Engineer: The target is a MoaD/ThiS family protein from Chloroflexota, with this sequence: MRPKVKFILAGLLSKYAQGRREVEIEGGLTVERALEVLGIPSPMVGIVLVNGVQVTKDYFLQGDEVVKLVPLIGGG

The starting minibinder is: DVFKLAGAAIKSLLGDPKEAKRVQKVLEKHFKGDEKALKKLQKYAKKNPVKSEKDMKNFLTPIISLGVDAGLEEDPDMREAMKILQKLVN

Predicted structure:
């Protein structure tokens, strides 16, 4: 059984979690896969921070990480 | 001064001193009264000295994150500044 990963959903991303700013899921997956599990469209995420360090969406989450998802800054 | 540090990082990554200073001033305008965000940036800079291009990108990343946390992309000048920063950290 893998430890959980905490996701912090910055800005408008919390709308994909019913307004919750923090959600947890089991580790053992990439960030990209976690976004699928959470129902967050990958293109809506501009920056991924794992324990405060920017990573790509291919980063593998083992468990116990804190992942901050920062929305893509765009539009107007 | 975290804003001077941010300005230097932007200048180095962009290569345009005028644009870097303009972006720096926009950041100062929007963060000046946010003591919590400033303390976080100061603490980050103290723990993570900026010496390389990677360090510069790493320093700009929490600025973007804190701007989103405070909803600052709703202001057009800050949104434009944050888009510039986002491109620089890629």
């Amino acid at each position: 059984m893998r430890p959980k990963v905490k996701f912090i959903l910055a800005g408008l991303l919390s709308k994909y979690a019913q307004g919750r700013r923090e959600v947890e899921i089991e580790g053992g997956l990439t960030v990209e896969r976690a976004l699928e599990v959470l129902g967050i469209p990958s293109p809506m995420v501009g920056i991924v921070l794992v324990n405060g360090v920017q990573v790509t969406k291919d980063y593998f989450l083992q468990g116990d990480e804190v992942v901050k998802l920062v929305p893509l800054i765009g539009g107007g | 001064d975290v804003f001077k540090l941010a300005g230097a990082a932007i200048k180095s990554l962009l290569g345009d001193p005028k644009e870097a200073k303009r972006v720096q001033k926009v950041l100062e305008k929007h963060f000046k009264g946010d003591e919590k965000a400033l303390k976080k940036l100061q603490k980050y800079a103290k723990k993570n000295p900026v010496k390389s291009e990677k360090d510069m990108k790493n320093f700009l990343t929490p600025i973007i994150s804190l701007g989103v946390d405070a909803g600052l992309e709703e202001d057009p000048d800050m949104r434009e500044a944050m888009k510039i920063l986002q491109k620089l950290v890629n």

Analyst: Every structure and effect described here comes from a model's prediction of the interface, not from measurement.

Engineer: What does I64V do to the binder?

Analyst: It is predicted to be damaging. Ile64, in helix 4, rests against the target's strand residue Ile47, and with valine the complex cannot be placed reliably. The shorter side chain probably leaves that hydrophobic contact underfilled.

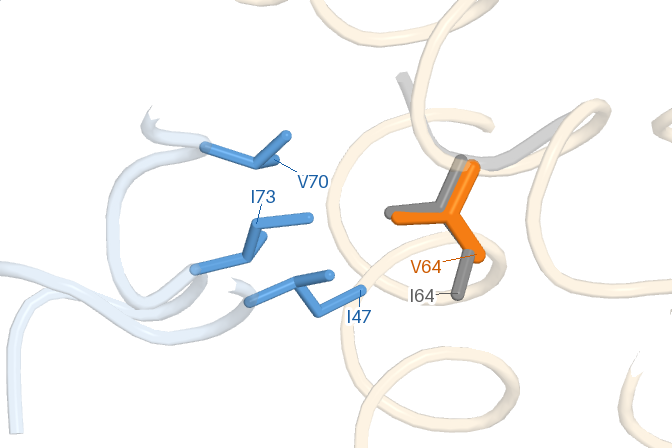
The I64V change near target Ile47, Val70 and Ile73, with the old side chain gray, the new one orange and target residues blue. The close-ups each come from a single predicted structure, whose polar contacts are dashed; the discussion ignores those that don't recur across predictions.

Engineer: What about K83E, in helix 5?

Analyst: That is predicted to be tolerated. Lysine lies against target Ile73, while glutamate also reaches Gly74 and hydrogen-bonds to its backbone. The extra contact brings no clear gain, so the parent sequence keeps lysine.

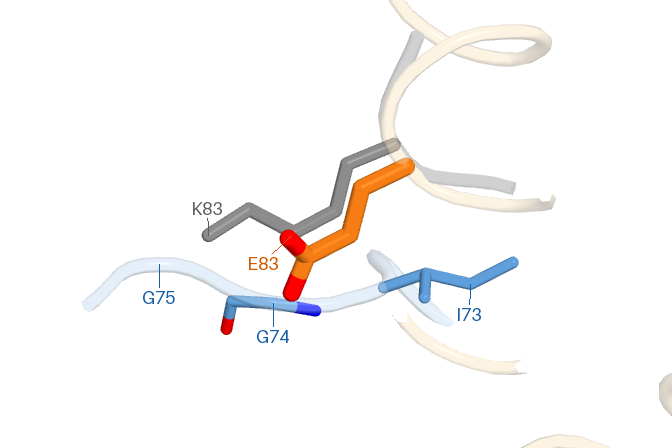
K83E beside target Ile73, Gly74 and Gly75.

Engineer: And S65D, in helix 4?

Analyst: The change is predicted to be damaging. Ser65 hydrogen-bonds to target Lys68. Aspartate could in principle pair with that lysine, but this mutant has no dependable docked structure to explain the loss.

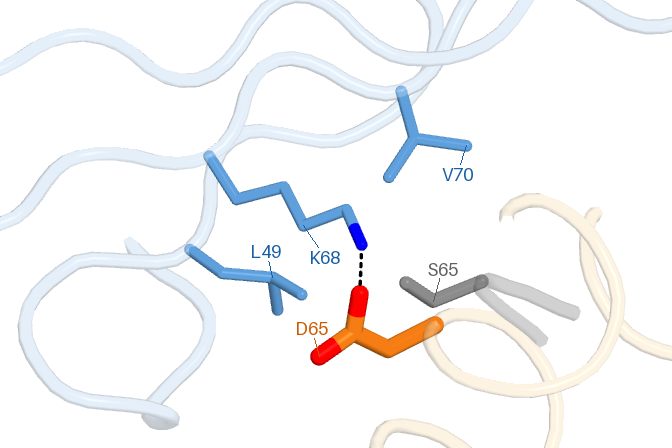
S65D with target Leu49, Lys68 and Val70.

Engineer: How does T61V fare?

Analyst: It is predicted to be advantageous and becomes the parent sequence. Thr61, in helix 4, touches target Leu49 and hydrogen-bonds to target Gln54. Valine gives up the bond but keeps Leu49, whose nonpolar side chain plausibly prefers a methyl to a hydroxyl. The binder's Gln86 also gains contact with target Ile47, and its Asn90 bonds to the backbone of target Gly46.

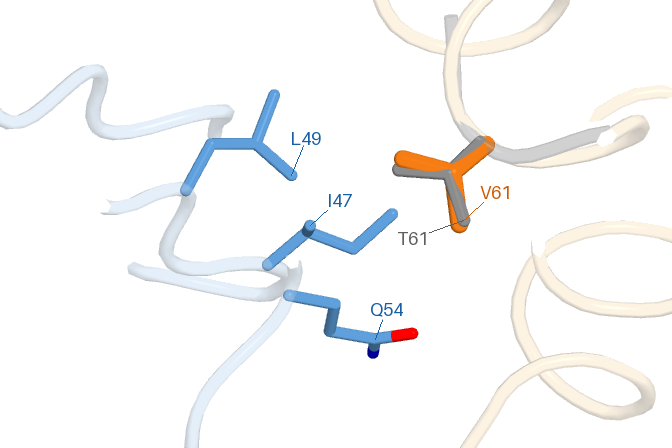
T61V among target Ile47, Leu49 and Gln54.

Engineer: What happens with N90F, at the binder's C-terminus?

Analyst: This mutant is predicted to be damaging. Asn90 hydrogen-bonds to the target's Gly46 backbone and Gln54, whereas phenylalanine merely leans on Gly46. Binder Gln86 loses target Ile47 too. A ring apparently cannot replace the polar amide here.

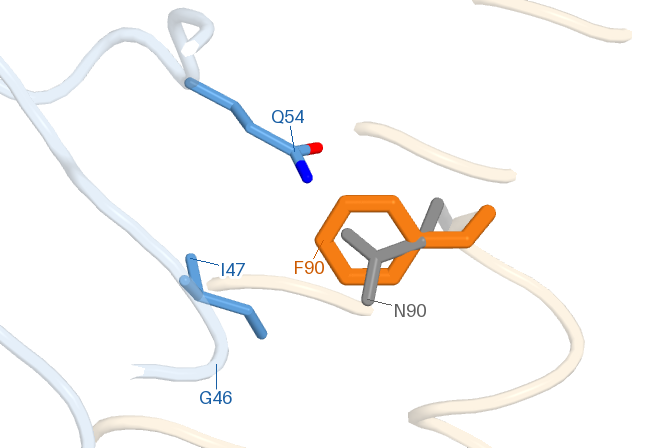
N90F near target Gly46, Ile47 and Gln54.

Engineer: And V89L, next door in helix 5?

Analyst: It is predicted to be damaging. Val89's backbone hydrogen-bonds to target Gln54. Leucine contacts target Ile47 instead, while the binder loses Asn90's hydrogen bonds and Gln86's contact with Ile47. The larger side chain may displace the binder's tail.

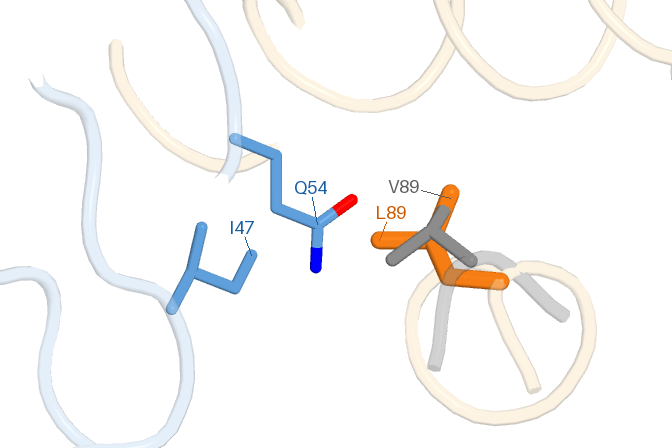
V89L with target Ile47 and Gln54.

Engineer: What does V61M do?

Analyst: Methionine is predicted to be severely damaging. Valine's fit against target Leu49 gives way to an uncertain binding mode. Both are hydrophobic, so the site probably needs a compact side chain as well.

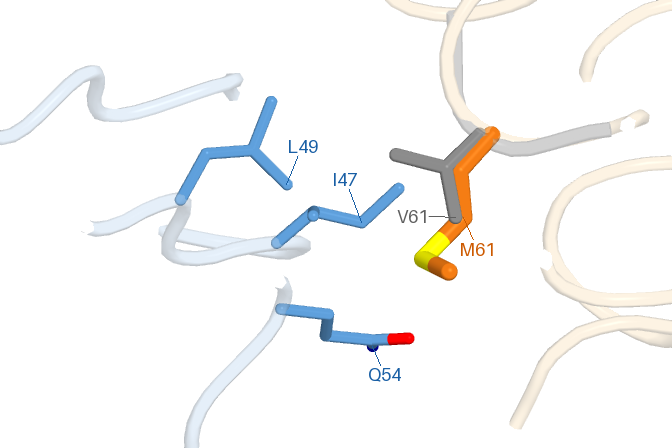
V61M near target Ile47, Leu49 and Gln54.

Engineer: How about D1S, L27I and K83E together?

Analyst: The combination is predicted to be advantageous, and all three enter the parent sequence. Binder positions 1, at the N-terminus, and 27, in helix 2, have no lasting target contact before or after. Glu83 keeps lysine's contacts with target Ile73 and Gly74 and adds a bond to the Gly74 backbone, while binder Gln86 loses target Ile47. K83E alone made little difference earlier, so no single change can take the credit.

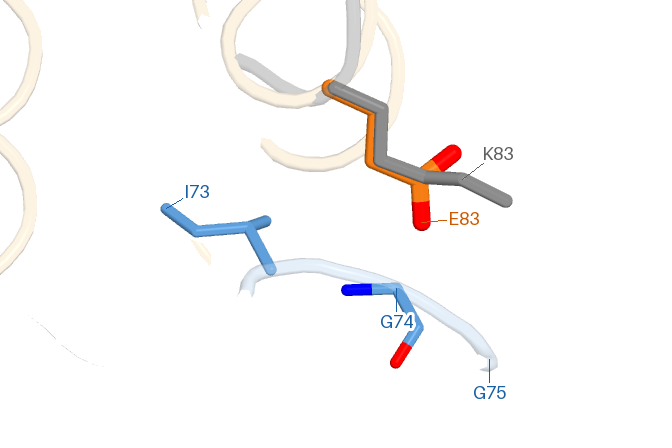
K83E beside target Ile73, Gly74 and Gly75.

Engineer: And D69E with R79L?

Analyst: That pair is predicted to be very damaging. The binder's Asp69, in helix 4, forms a salt bridge with target Lys68, and its Arg79, in helix 5, grazes target Ile73. The mutant's placement is unreliable. A longer acid might misalign the bridge, but losing arginine could also be responsible.

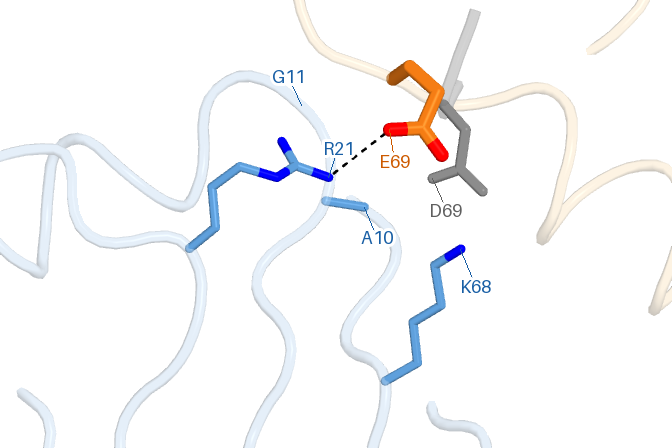
D69E with target Ala10, Gly11, Arg21 and Lys68.

Engineer: What comes of V61Q, V68I and E83D?

Analyst: Together they are predicted to be severely damaging, leaving no trustworthy complex. In the parent sequence, Val61 meets target Leu49, Val68 nestles against target Ala10, Val70 and Pro71, and Glu83 bonds to the target's Gly74 backbone. Long glutamine at 61 is suspect given the methionine result, but crowding at 68 or shorter reach at 83 could contribute.

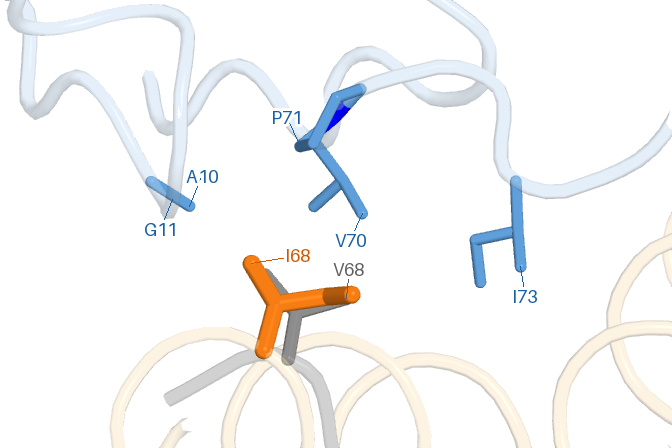
V68I among target Ala10, Gly11, Val70, Pro71 and Ile73.

Engineer: What about G33A, in helix 2?

Analyst: It is predicted to be advantageous and is carried forward. Neither residue makes a steady target contact, so the interface doesn't explain the gain. Alanine favors helices more than glycine does and may steady the binder's fold.

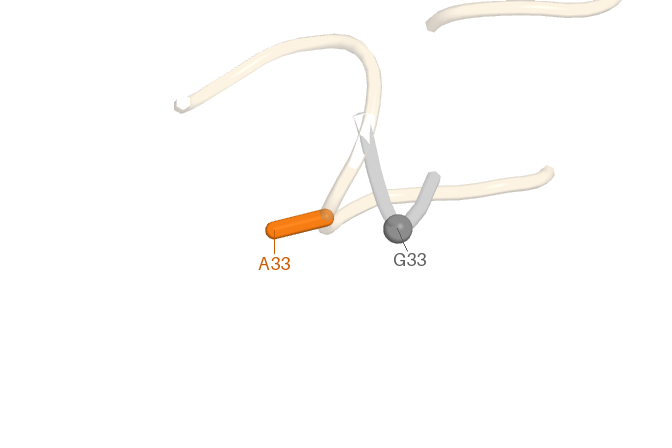
G33A, with the old binder laid onto the new pose and no target residue close enough to draw.

Engineer: How does E83Y do?

Analyst: Tyrosine is predicted to be tolerated, and the parent sequence stays. Glutamate touches target Ile73 and Gly74, here bonding to the Gly75 backbone. The ring lies along all three without that bond, suggesting that the target's flexible tail accepts varied chemistry.

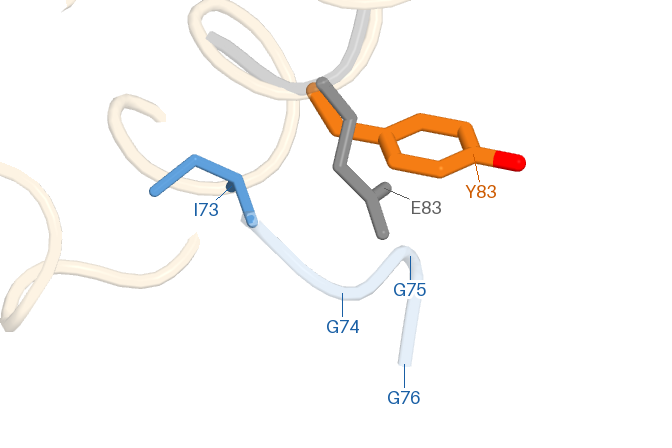
E83Y along target Ile73, Gly74, Gly75 and Gly76.

Engineer: And Q86W, in helix 5?

Analyst: That change is predicted to be highly damaging. Gln86 sits against target Leu72 and Ile73 and hydrogen-bonds to the Ile73 backbone. With tryptophan, the docking becomes doubtful. The bulky ring probably neither fits nor reproduces the amide's bond.

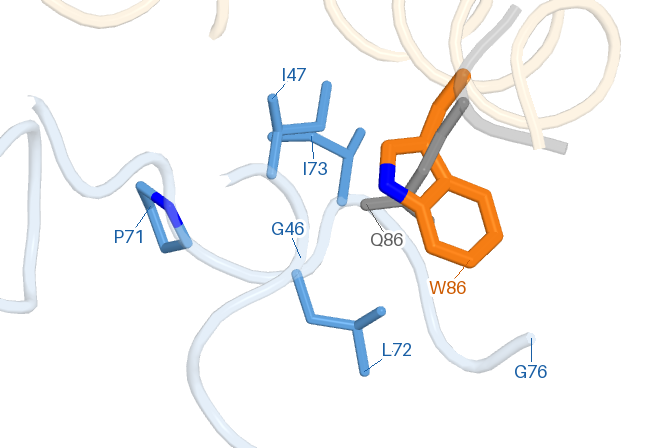
Q86W with target Gly46, Ile47, Pro71, Leu72, Ile73 and Gly76.

Engineer: What does S65D do in the current parent sequence?

Analyst: Here it is predicted to be tolerated, though it isn't kept. Serine's hydrogen bond to target Lys68 becomes a salt bridge, and aspartate also touches target Leu49. Binder Glu83 gains a bond to the target's Gly74 backbone. The contrast with the earlier result suggests that the surrounding sequence matters.

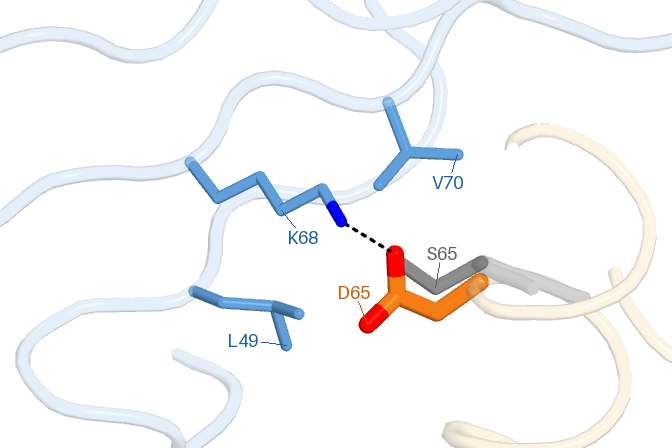
S65D near target Leu49, Lys68 and Val70.

Engineer: How about A8K with P62R?

Analyst: The pair is predicted to be advantageous and joins the parent sequence. Binder position 8, in helix 1, has no steady target contact either way. Pro62 has none either, and arginine only brushes target Gly52. Removing proline may regularize helix 4, but the two effects cannot be separated.

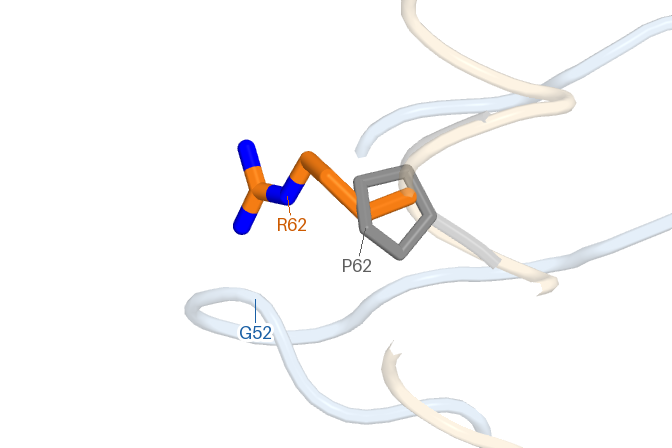
P62R beside target Gly52.

Engineer: And V68S, E83K and L88V?

Analyst: This mutant is predicted to be very damaging. Serine only skims the target's Ala10, Val70 and Pro71, where valine sits snugly, along with Gly11. Lys83 keeps target Ile73 but loses Gly74, and binder position 88 remains without steady contact. Binder Gln86 gains a bond to the target's Pro71 backbone. Weaker hydrophobic packing at 68 is the likeliest cause, though it isn't isolated.

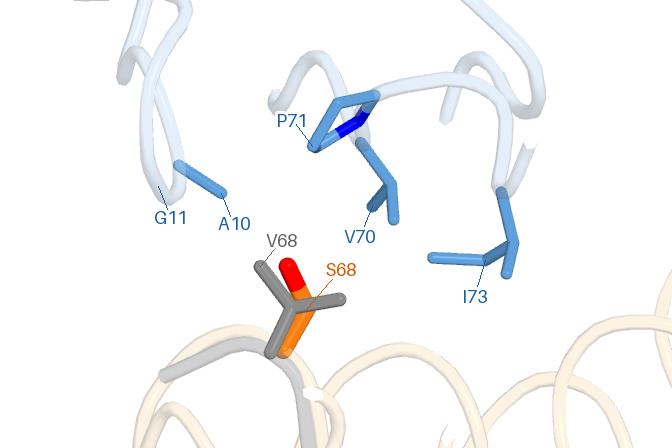
V68S among target Ala10, Gly11, Val70, Pro71 and Ile73.

Engineer: What about S1D, S65V and R79Q?

Analyst: They are predicted to be damaging. Val65 touches target Lys68 but cannot hydrogen-bond to it as serine does, and binder Val61 loses target Leu49. Binder position 1 still lacks steady contact, while Gln79 grazes target Gly74 as well as the Ile73 that arginine skims. Either lost interaction could matter.

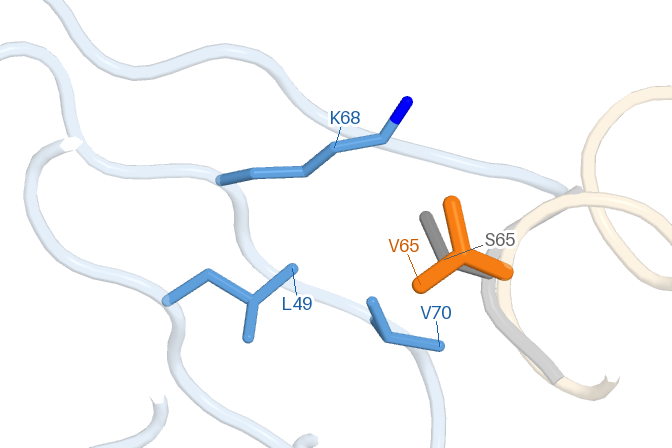
S65V with target Leu49, Lys68 and Val70.

Engineer: And S65D, now with Lys8 and Arg62 in the binder?

Analyst: It is again predicted to be tolerated and isn't adopted. Aspartate contacts target Leu49 and swaps serine's hydrogen bond with target Lys68 for a salt bridge. The cost of stripping water from the charges may offset their attraction.

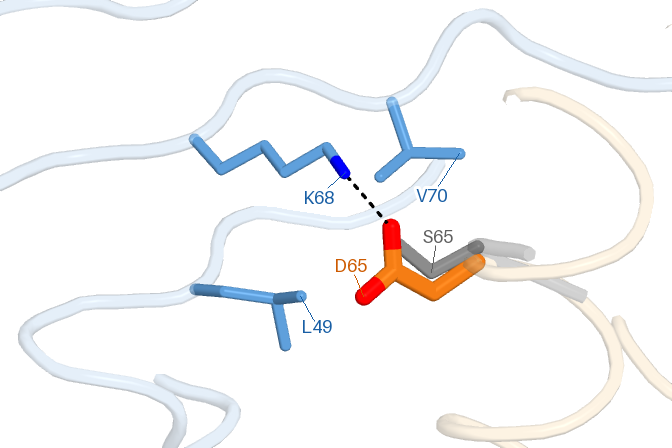
S65D beside target Leu49, Lys68 and Val70.

Engineer: How do S65V and E83K fare together?

Analyst: They are predicted to be damaging. Valine again replaces the hydrogen bond to target Lys68 with simple contact. Lys83 retains target Ile73 and Gly74 and adds a bond to the Gly75 backbone. Since lysine and glutamate were earlier about equal at 83, suspicion falls on the lost hydroxyl at 65.

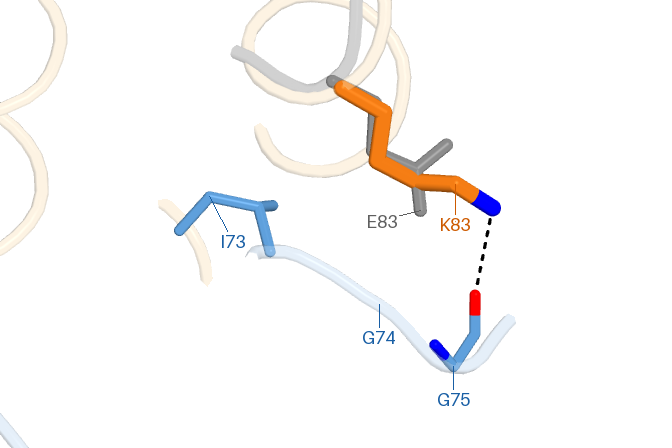
E83K along target Ile73, Gly74 and Gly75.

Engineer: Which design is best overall?

Analyst: The one carrying D1S, A8K, L27I, G33A, T61V, P62R and K83E. It is predicted to be far better than the start, with a confidently modelled interface: SVFKLAGKAIKSLLGDPKEAKRVQKVIEKHFKADEKALKKLQKYAKKNPVKSEKDMKNFLVRIISLGVDAGLEEDPDMREAMEILQKLVN

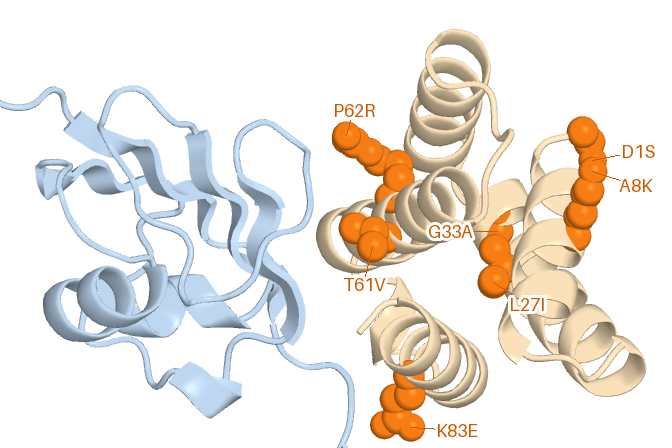
The whole final complex, with the target pale blue, the binder pale orange and side chains that differ from the start as orange spheres.

Engineer: What does this target want from a binder?

Analyst: The predictions favor closely fitted hydrophobic residues on helix 4: compact Val61 against target Leu49, Ile64 against target Ile47, and Val68 against target Ala10, Val70 and Pro71. Target Lys68 is best met by polar partners, with Asp69 forming a salt bridge and serine, or aspartate in later backgrounds, at binder position 65.

From helix 5, Met82 and Gln86 hold target Ile73, the glutamine bonding to its backbone, while position 83 accepts glutamate, lysine or tyrosine. At the binder's end, the Val89 backbone and Asn90 bond to target Gln54, and Asn90 also bonds to the target's Gly46 backbone. Helix-friendly residues away from the interface may help too.

The predictions disfavor shortening Ile64 and adding bulk at binder positions 61, 86, 89 or 90. Less certainly, because the changes come in combinations, they disfavor valine at 65 and replacing Val68 or Asp69.